Designing a minibinder against a DUF3047 protein

An arginine on a loop of the target, flanked by a phenylalanine and a serine, is the landmark of this binding site. The target is a DUF3047 domain-containing protein from Alphaproteobacteria, possibly just one domain of it, and the binder has 79 residues. Every structure and effect on binding described here is a model's prediction, presumably a sensible estimate, and none has been measured.

Target sequence: MSKRALTRRQAIVTSTGAALGAALFAPGQAVANTVPFDDAWEHLTFRSLSPNRFERRPSQLSVVSDGSSSILYRILPEDMRVASRASWSWHVESSVPPSDLSQIGNDDRNLGMFFVNMNAEAAERVGPNTSIRQLITNRSAQVLMYTWGGSRPVGSVVPSPHAPDRLRNLITRPAQTGRFSESVDLARDFPRVFGMPFERLVAVAVSSNSENTPARVVAHISDLRVS

Starting binder: RRRYRDMTPEEKQEFLGRLNLQYRIAGDEYDDLFDAYEDFMDAGLDPFSPAADDFFDKLLDKLDPGDPFFAELRDFLDR

Predicted starting complex, target first:
Amino acid sequence: MSKRALTRRQAIVTSTGAALGAALFAPGQAVANTVPFDDAWEHLTFRSLSPNRFERRPSQLSVVSDGSSSILYRILPEDMRVASRASWSWHVESSVPPSDLSQIGNDDRNLGMFFVNMNAEAAERVGPNTSIRQLITNRSAQVLMYTWGGSRPVGSVVPSPHAPDRLRNLITRPAQTGRFSESVDLARDFPRVFGMPFERLVAVAVSSNSENTPARVVAHISDLRVS
Amino acid sequence: RRRYRDMTPEEKQEFLGRLNLQYRIAGDEYDDLFDAYEDFMDAGLDPFSPAADDFFDKLLDKLDPGDPFFAELRDFLDR
Repeated sequence: MSKRALTRRQAIVTSTGAALGAALFAPGQAVANTVPFDDAWEHLTFRSLSPNRFERRPSQLSVVSDGSSSILYRILPEDMRVASRASWSWHVESSVPPSDLSQIGNDDRNLGMFFVNMNAEAAERVGPNTSIRQLITNRSAQVLMYTWGGSRPVGSVVPSPHAPDRLRNLITRPAQTGRFSESVDLARDFPRVFGMPFERLVAVAVSSNSENTPARVVAHISDLRVS
Repeated sequence: RRRYRDMTPEEKQEFLGRLNLQYRIAGDEYDDLFDAYEDFMDAGLDPFSPAADDFFDKLLDKLDPGDPFFAELRDFLDR
């Protein structure tokens, strides 16, 4: 008889089943760090650009970008701001063509999943009613944009020409349709992208841009979690 | 503070990219400033022309030095 008659999977299931069941259903145990697409998300529109159409469901955000550009954002509650990891799934049904995101006038991308970092001291001044306009232009904030789109290779860091020191794309998926899940380490990626430590996650945002071409984006983001 | 007219073409392009972010996200309290900017850009004038130099230097003179909304743009101008 093999010493492995009880497989690692069976042992994990047996032990995990008892402990997992108690932990998952215990009072005061929440599904950790889910960021629902609720009414705390606000819509930032741009001057002279048509806004995207966003539709919120508890676990899914849908967007149609059709000659349009805007951002849906959420200031994170204080207890989530110490998170250093994020995960989500996203699906692009209709894609814009690739564009060189390093150039002014080439902002078209299917989706951007945005994470806003600030040092701990600066983050203390961020309340639930802080304007995202103040965060985007705050010289103490870095915005890492996990980008589905653009013409640069996956894994490239592409500084935004609008704020190259603080707004940077990390190209995550090429300008194509598809469906993927992402799991990222913000504490690893922020120093690599900005040369700055990750300290506090003050906000998250979603963008889509089709302002430069006649193409249309139909896309979804689901199951956003921070940890 | 540097003047727009004294910038190289490359510096003017970087300035314009940074100013465009401010323009896109500005609230209504900046309407007087950015309505003028819209009118200039809608006229289709060359951003490297003497007319653009005059316009952008006047625009820069209107920026409130204490307004944190423009802090990063002012830092660029001080380089």

In the starting model, the binder's first helix reaches from the target's Phe46, Arg47 and Ser48 to its Ile136 and His162, while acidic residues on the fourth helix meet the target's Arg139 and Arg166. All mutations are in the binder. Each mutant is compared with the parent, meaning the best design so far.

What happens when p.Gln22Tyr in the first helix is combined with p.Phe69Arg in a loop? Predicted affinity falls, and the parent stays. Tyr22 rests against the target's Thr137, which glutamine only grazed, while Arg69 gives up most of phenylalanine's contact with that same threonine. A positive charge may be unwelcome on this arginine-rich surface, but the two mutations cannot be judged separately.

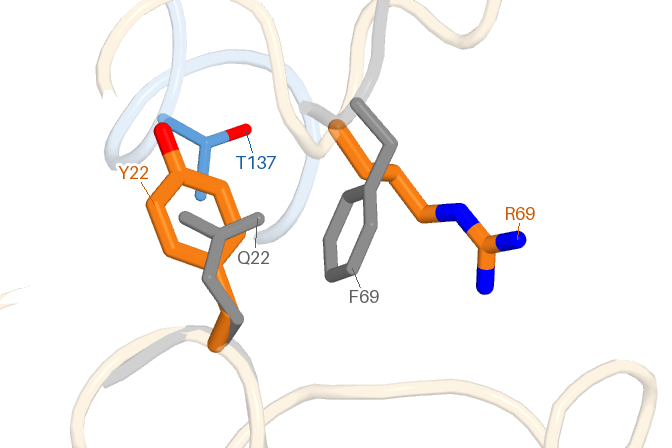
Mutations p.Gln22Tyr and p.Phe69Arg beside Thr137, with old side chains in gray, new ones in orange and target residues in blue. Only one of the repeated predictions is pictured each time, with dashes for its possible hydrogen bonds; the description keeps to bonds found in a majority of the models.

How do p.Tyr23Arg and p.Arg24Ala, neighbors in the first helix, fare together? The pair is predicted to be damaging and is dropped. Tyr23 lay against the target's Arg47 and hydrogen-bonded to Ser48; arginine instead bonds to the Arg47 backbone. Ala24 keeps its contact with the target's Phe46 and its main-chain bond to Arg47, but cannot form the salt bridges to Asp107 and Glu211. Either loss could matter.

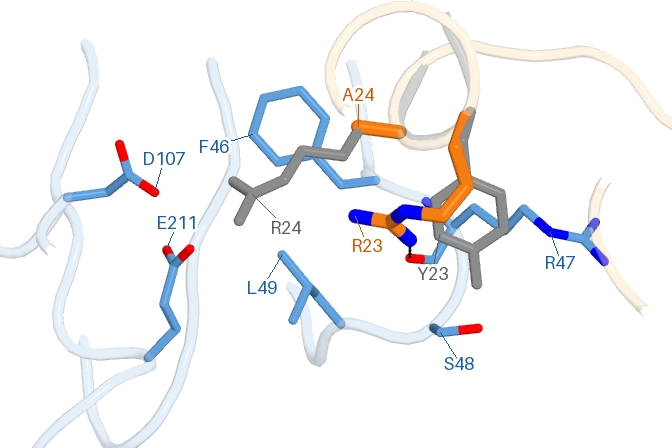
Mutations p.Tyr23Arg and p.Arg24Ala with the target's Phe46, Arg47, Ser48, Leu49, Asp107 and Glu211.

What follows from p.Leu21Gln in the first helix and p.Asp35Gln in the second? Predicted affinity falls sharply, so neither is kept. The model cannot place this mutant reliably, leaving its new contacts unknown. In the parent, Leu21 nestles against the target's Ile136 and His162, whereas Asp35 only brushes Arg47. Making the leucine polar is therefore the likelier cause, though it is not isolated here.

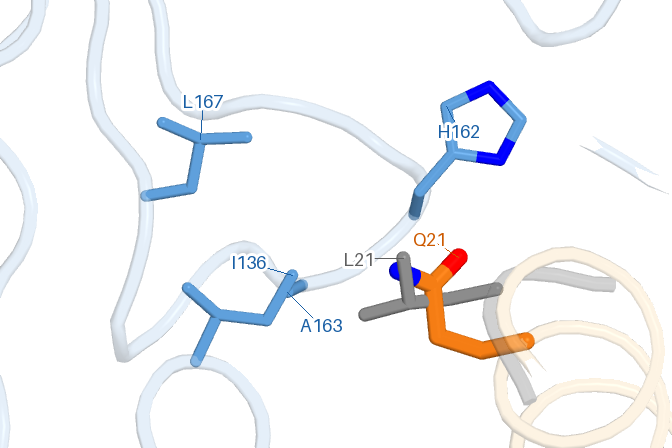
Mutation p.Leu21Gln with the target's Ile136, His162, Ala163 and Leu167.

What is the effect of p.Arg18Lys with p.Arg24His, both in the first helix? The predicted effect is negative, and the parent stands. Lys18 loses arginine's salt bridge to the target's Asp165 and its contact with Pro164. His24 lies against the target's Phe46 and Leu49 and adds a hydrogen bond to the Arg47 backbone, but the bridges to Asp107 and Glu211 disappear. The lost charge pairs may outweigh the new contacts.

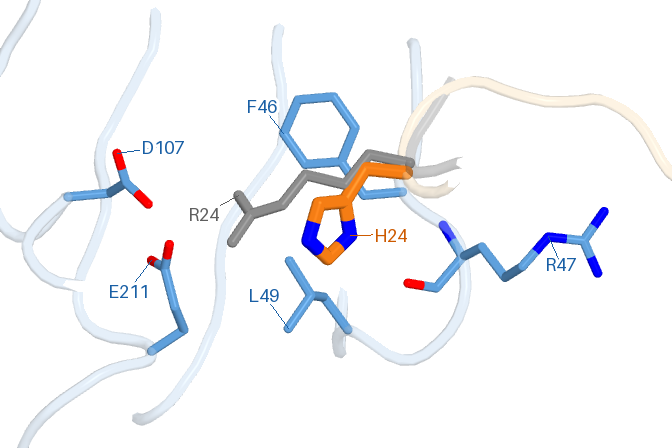
Mutation p.Arg24His with the target's Phe46, Arg47, Leu49, Asp107 and Glu211.

What if p.Gln22Tyr is paired with the loop mutation p.Pro65Lys? Predicted affinity rises, and this mutant becomes the parent. Tyr22 again lays its ring on the target's Thr137, and the binder's Phe34 now meets Arg47, although Phe69 leaves Thr137. Position 65 has no lasting target contact as either proline or lysine. The tyrosine is the more obvious explanation, but an indirect effect of Lys65 remains possible. The earlier setback now looks more like the work of p.Phe69Arg.

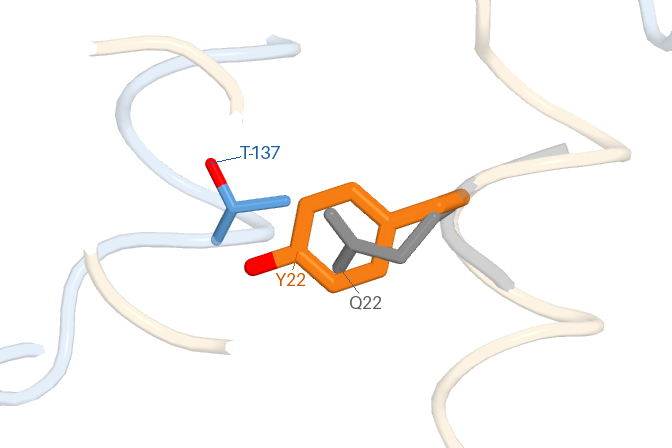
Mutation p.Gln22Tyr beside the target's Thr137.

What does p.Asn20Met do in the first helix? It is predicted to be advantageous and is carried forward. Both side chains touch the target's His162, but flexible, nonpolar methionine probably fits the ring better and costs less to remove from water. The binder's Arg24 also adjusts, giving up its bridge to the target's Asp107 while gaining contact with Leu49 and a hydrogen bond to the Arg47 backbone.

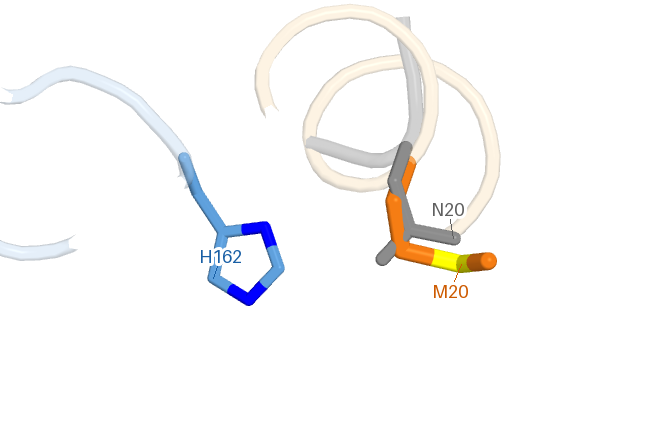
Mutation p.Asn20Met beside the target's His162.

How does the next position along respond to p.Leu21Arg? The predicted effect is strongly negative, and leucine stays. Arginine hydrogen-bonds to the backbone of the target's Ile136 and touches His162 and Ala163, but it loses leucine's nonpolar fit against Ile136 and brings a positive charge close to Arg166. Together with the glutamine mutant, this suggests that the spot needs a hydrophobic side chain.

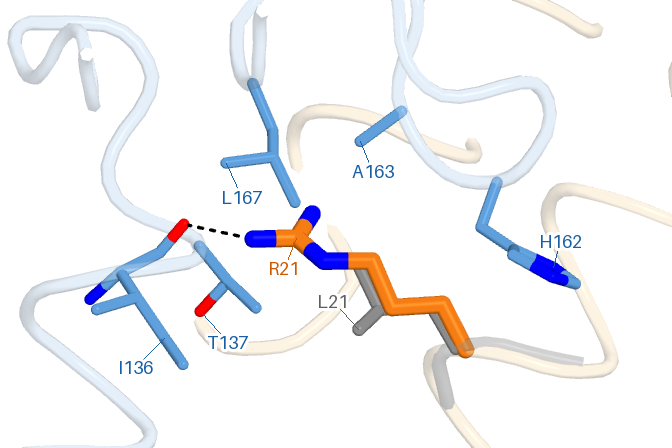
Mutation p.Leu21Arg with the target's Ile136, Thr137, His162, Ala163 and Leu167.

What comes of p.Glu72Trp in the fourth helix? It is predicted to be tolerated, with no clear gain, so the parent is unchanged. Glutamate formed a salt bridge with the target's Arg166; tryptophan instead spreads across Thr137, Arg139, Ala163 and Arg166. The binder's Arg18 and Arg79 also lose their bridges to the target's Asp165. Broader packing seems roughly to repay the lost charge pairs.

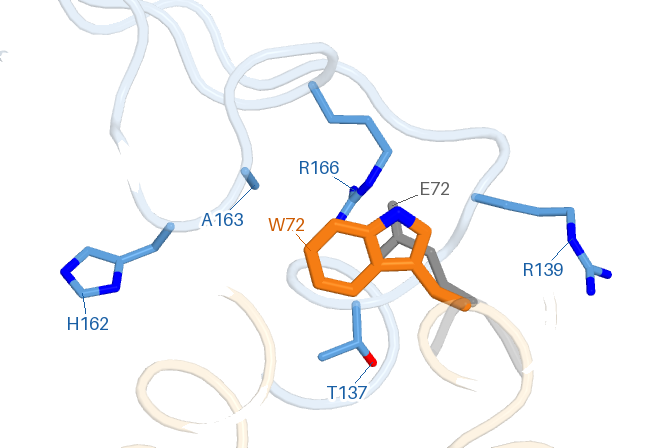
Mutation p.Glu72Trp, with the old binder laid onto the new pose, among the target's Thr137, Arg139, His162, Ala163 and Arg166.

Does p.Asp31Asn in the second helix make a difference? Predicted affinity holds about level, and the mutation is not kept. The salt bridge to the target's Arg47 becomes a hydrogen bond from a neutral side chain of similar shape. A polar partner for that arginine appears to serve about as well as a charged one.

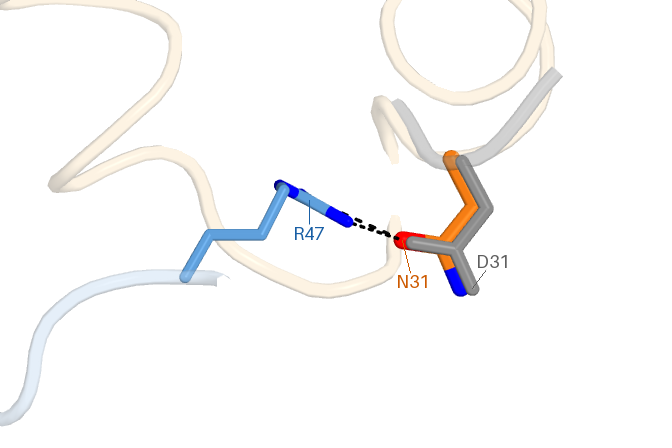
Mutation p.Asp31Asn beside the target's Arg47.

What happens with p.Arg24Asn alone? Predicted affinity drops steeply, so Arg24 remains. Asparagine keeps the contact with the target's Phe46 and the main-chain bond to Arg47, but loses Leu49 and the additional bond to the Arg47 backbone, bonding to Ser48 instead. The binder shifts, and its Tyr23 and Glu38 both let go of Ser48. This short polar side chain may satisfy itself at its neighbors' expense.

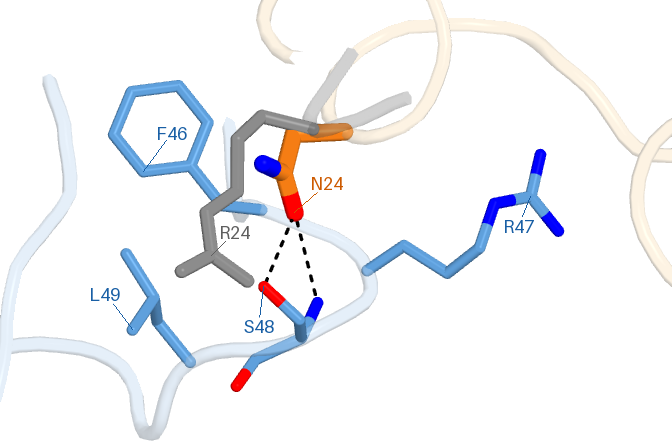
Mutation p.Arg24Asn with the target's Phe46, Arg47, Ser48 and Leu49.

How does the binder take p.Ala26Thr, in the loop after the first helix, with p.Phe34Met in the second helix? The combination is predicted to be damaging and is set aside. Ala26 bonded to the target's Arg47 through its backbone, whereas threonine uses its side chain. Met34 leans on Arg47 as phenylalanine did. Elsewhere, the binder's Arg24 loses a bond to the Arg47 backbone and Glu38 loses its bond to Ser48, while Arg18 gains contacts. These mixed changes do not clearly explain the result.

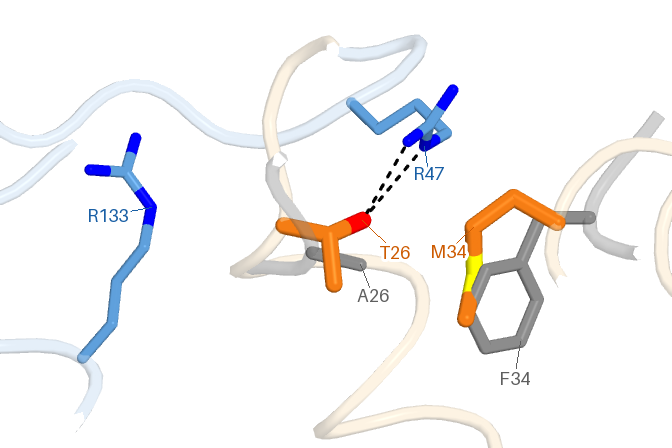
Mutations p.Ala26Thr and p.Phe34Met with the target's Arg47 and Arg133.

What about p.Gly17Ala in the first helix with p.Ala71Asp in the fourth? The predicted effect is neutral, and the parent is retained. Ala17 preserves the backbone bond to the target's His162 and adds contact with Ile104 and Pro161. Asp71 forms a salt bridge with the target's Arg139, which alanine hardly reached. Both changes look helpful, so the contacts do not account for the lack of gain.

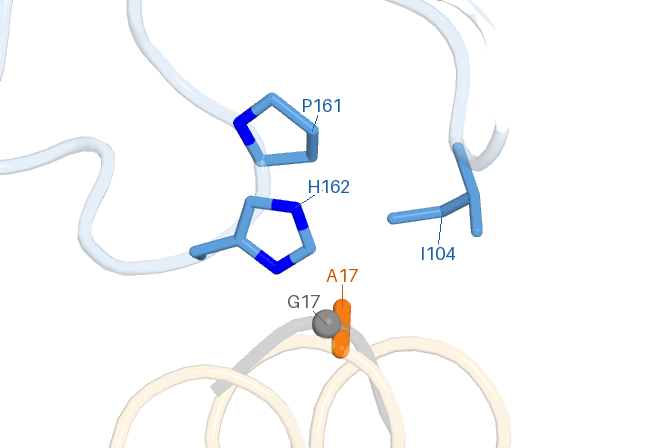
Mutation p.Gly17Ala with the target's Ile104, Pro161 and His162.

What results from p.Arg18Leu together with p.Arg24Lys? The pair is predicted to be severely damaging, and both arginines stay. Leu18 cannot bridge to the target's Asp165 and only skims His162. Lys24 pairs with the target's Asp107, but loses Leu49 and the additional bond to the Arg47 backbone. The binder's Arg79 also leaves Asp165. Keeping a positive charge at position 24 does not rescue this mutant, though the blame cannot be divided.

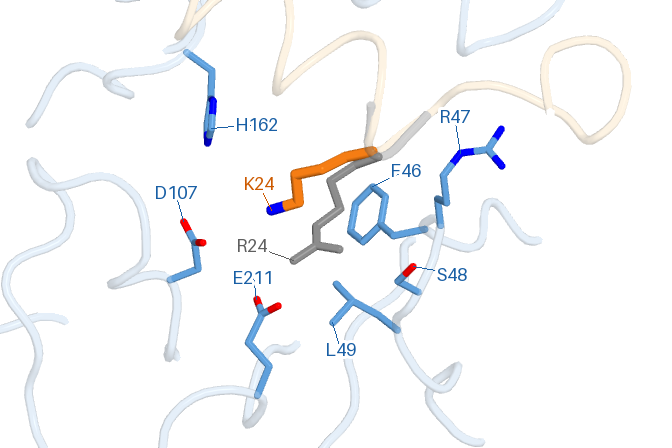
Mutation p.Arg24Lys with the target's Phe46, Arg47, Ser48, Leu49, Asp107, His162 and Glu211.

How does p.Arg24Leu fare by itself? Predicted affinity declines, and the mutation is discarded. Leucine maintains the packing against the target's Phe46 and Leu49, along with the main-chain bond to Arg47. Its side chain cannot hydrogen-bond to the Arg47 backbone, however, and the binder's Arg79 loses its bridge to Asp165. Nonpolar contact seems to be only part of what arginine supplies.

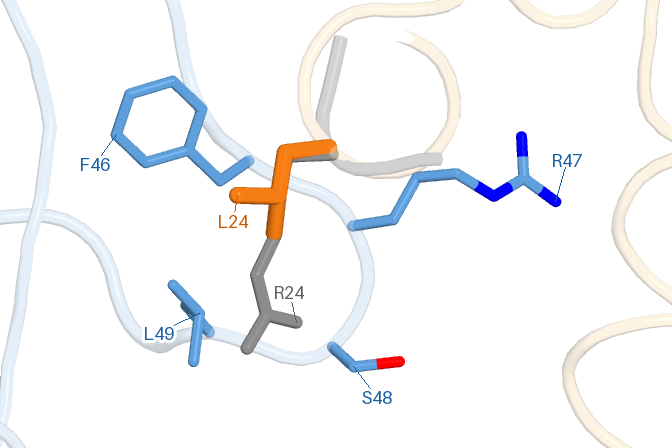
Mutation p.Arg24Leu with the target's Phe46, Arg47, Ser48 and Leu49.

What do p.Ala26Trp in the loop and p.Asp75Tyr in the fourth helix bring? Their predicted effect is negative, so the parent stays. Trp26 gives up the backbone bond to the target's Arg47, reaching instead to Arg133 and Gln134 and hydrogen-bonding to Thr137. Tyr75 rests on the target's Arg139 in place of a salt bridge. The binder's Tyr23 and Phe34 also lose interactions with Arg47, though Asp35 and Glu38 gain bridges to it. As with threonine, a larger residue at position 26 may unsettle this region, but neither was tested alone.

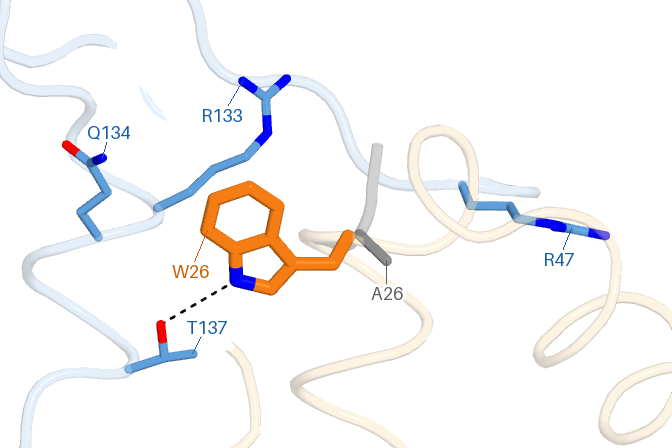
Mutation p.Ala26Trp with the target's Arg47, Arg133, Gln134 and Thr137.

What does p.Arg24Ala do on its own? It is predicted to be damaging and is not adopted. Alanine retains the contact with the target's Phe46 and the main-chain bond to Arg47, but is too short for Leu49 and loses the additional bond to the Arg47 backbone. The binder's Phe34 also leaves Arg47. Across the mutants at this position, arginine's combination of a long nonpolar stem and a hydrogen-bonding tip appears hard to replace.

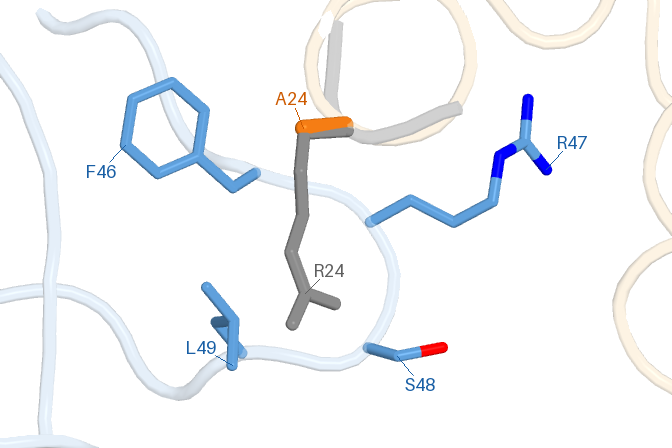
Mutation p.Arg24Ala with the target's Phe46, Arg47, Ser48 and Leu49.

The best design overall carries p.Asn20Met, p.Gln22Tyr and p.Pro65Lys. Its predicted binding is far better than that of the starting binder, and its interface is modelled with confidence.

Final binder: RRRYRDMTPEEKQEFLGRLMLYYRIAGDEYDDLFDAYEDFMDAGLDPFSPAADDFFDKLLDKLDKGDPFFAELRDFLDR

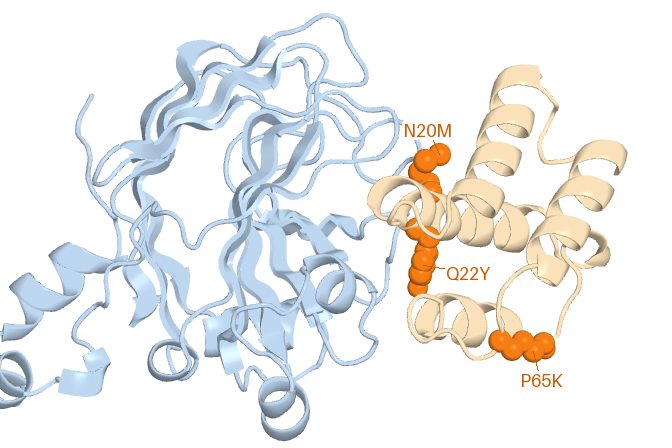
The whole final complex, with the target in pale blue, the binder in pale orange and side chains that differ from the start as orange spheres.

For this target, the predictions favor an interface built on the end of the binder's first helix. Position 21 needs a hydrophobic side chain, such as leucine, against the target's Ile136 and His162. Position 24 prefers arginine, lying along Phe46 and Leu49 and bonding to the Arg47 backbone. Methionine suits position 20 beside His162, and tyrosine probably suits position 22 beside Thr137. The binder's Ile25, never varied, also contacts Phe46, Arg133 and Ile136.

On less direct evidence, the predictions favor keeping the binder's Arg18 opposite Asp165, Tyr23 against Arg47 and Ser48, and a small residue at position 26. There is more freedom at position 31, where aspartate or asparagine serves, and at position 72, where glutamate or tryptophan does. The changes to avoid are polar or charged residues at position 21, shorter substitutes for Arg24 and probably arginine at position 69, especially where a new contact displaces an established one.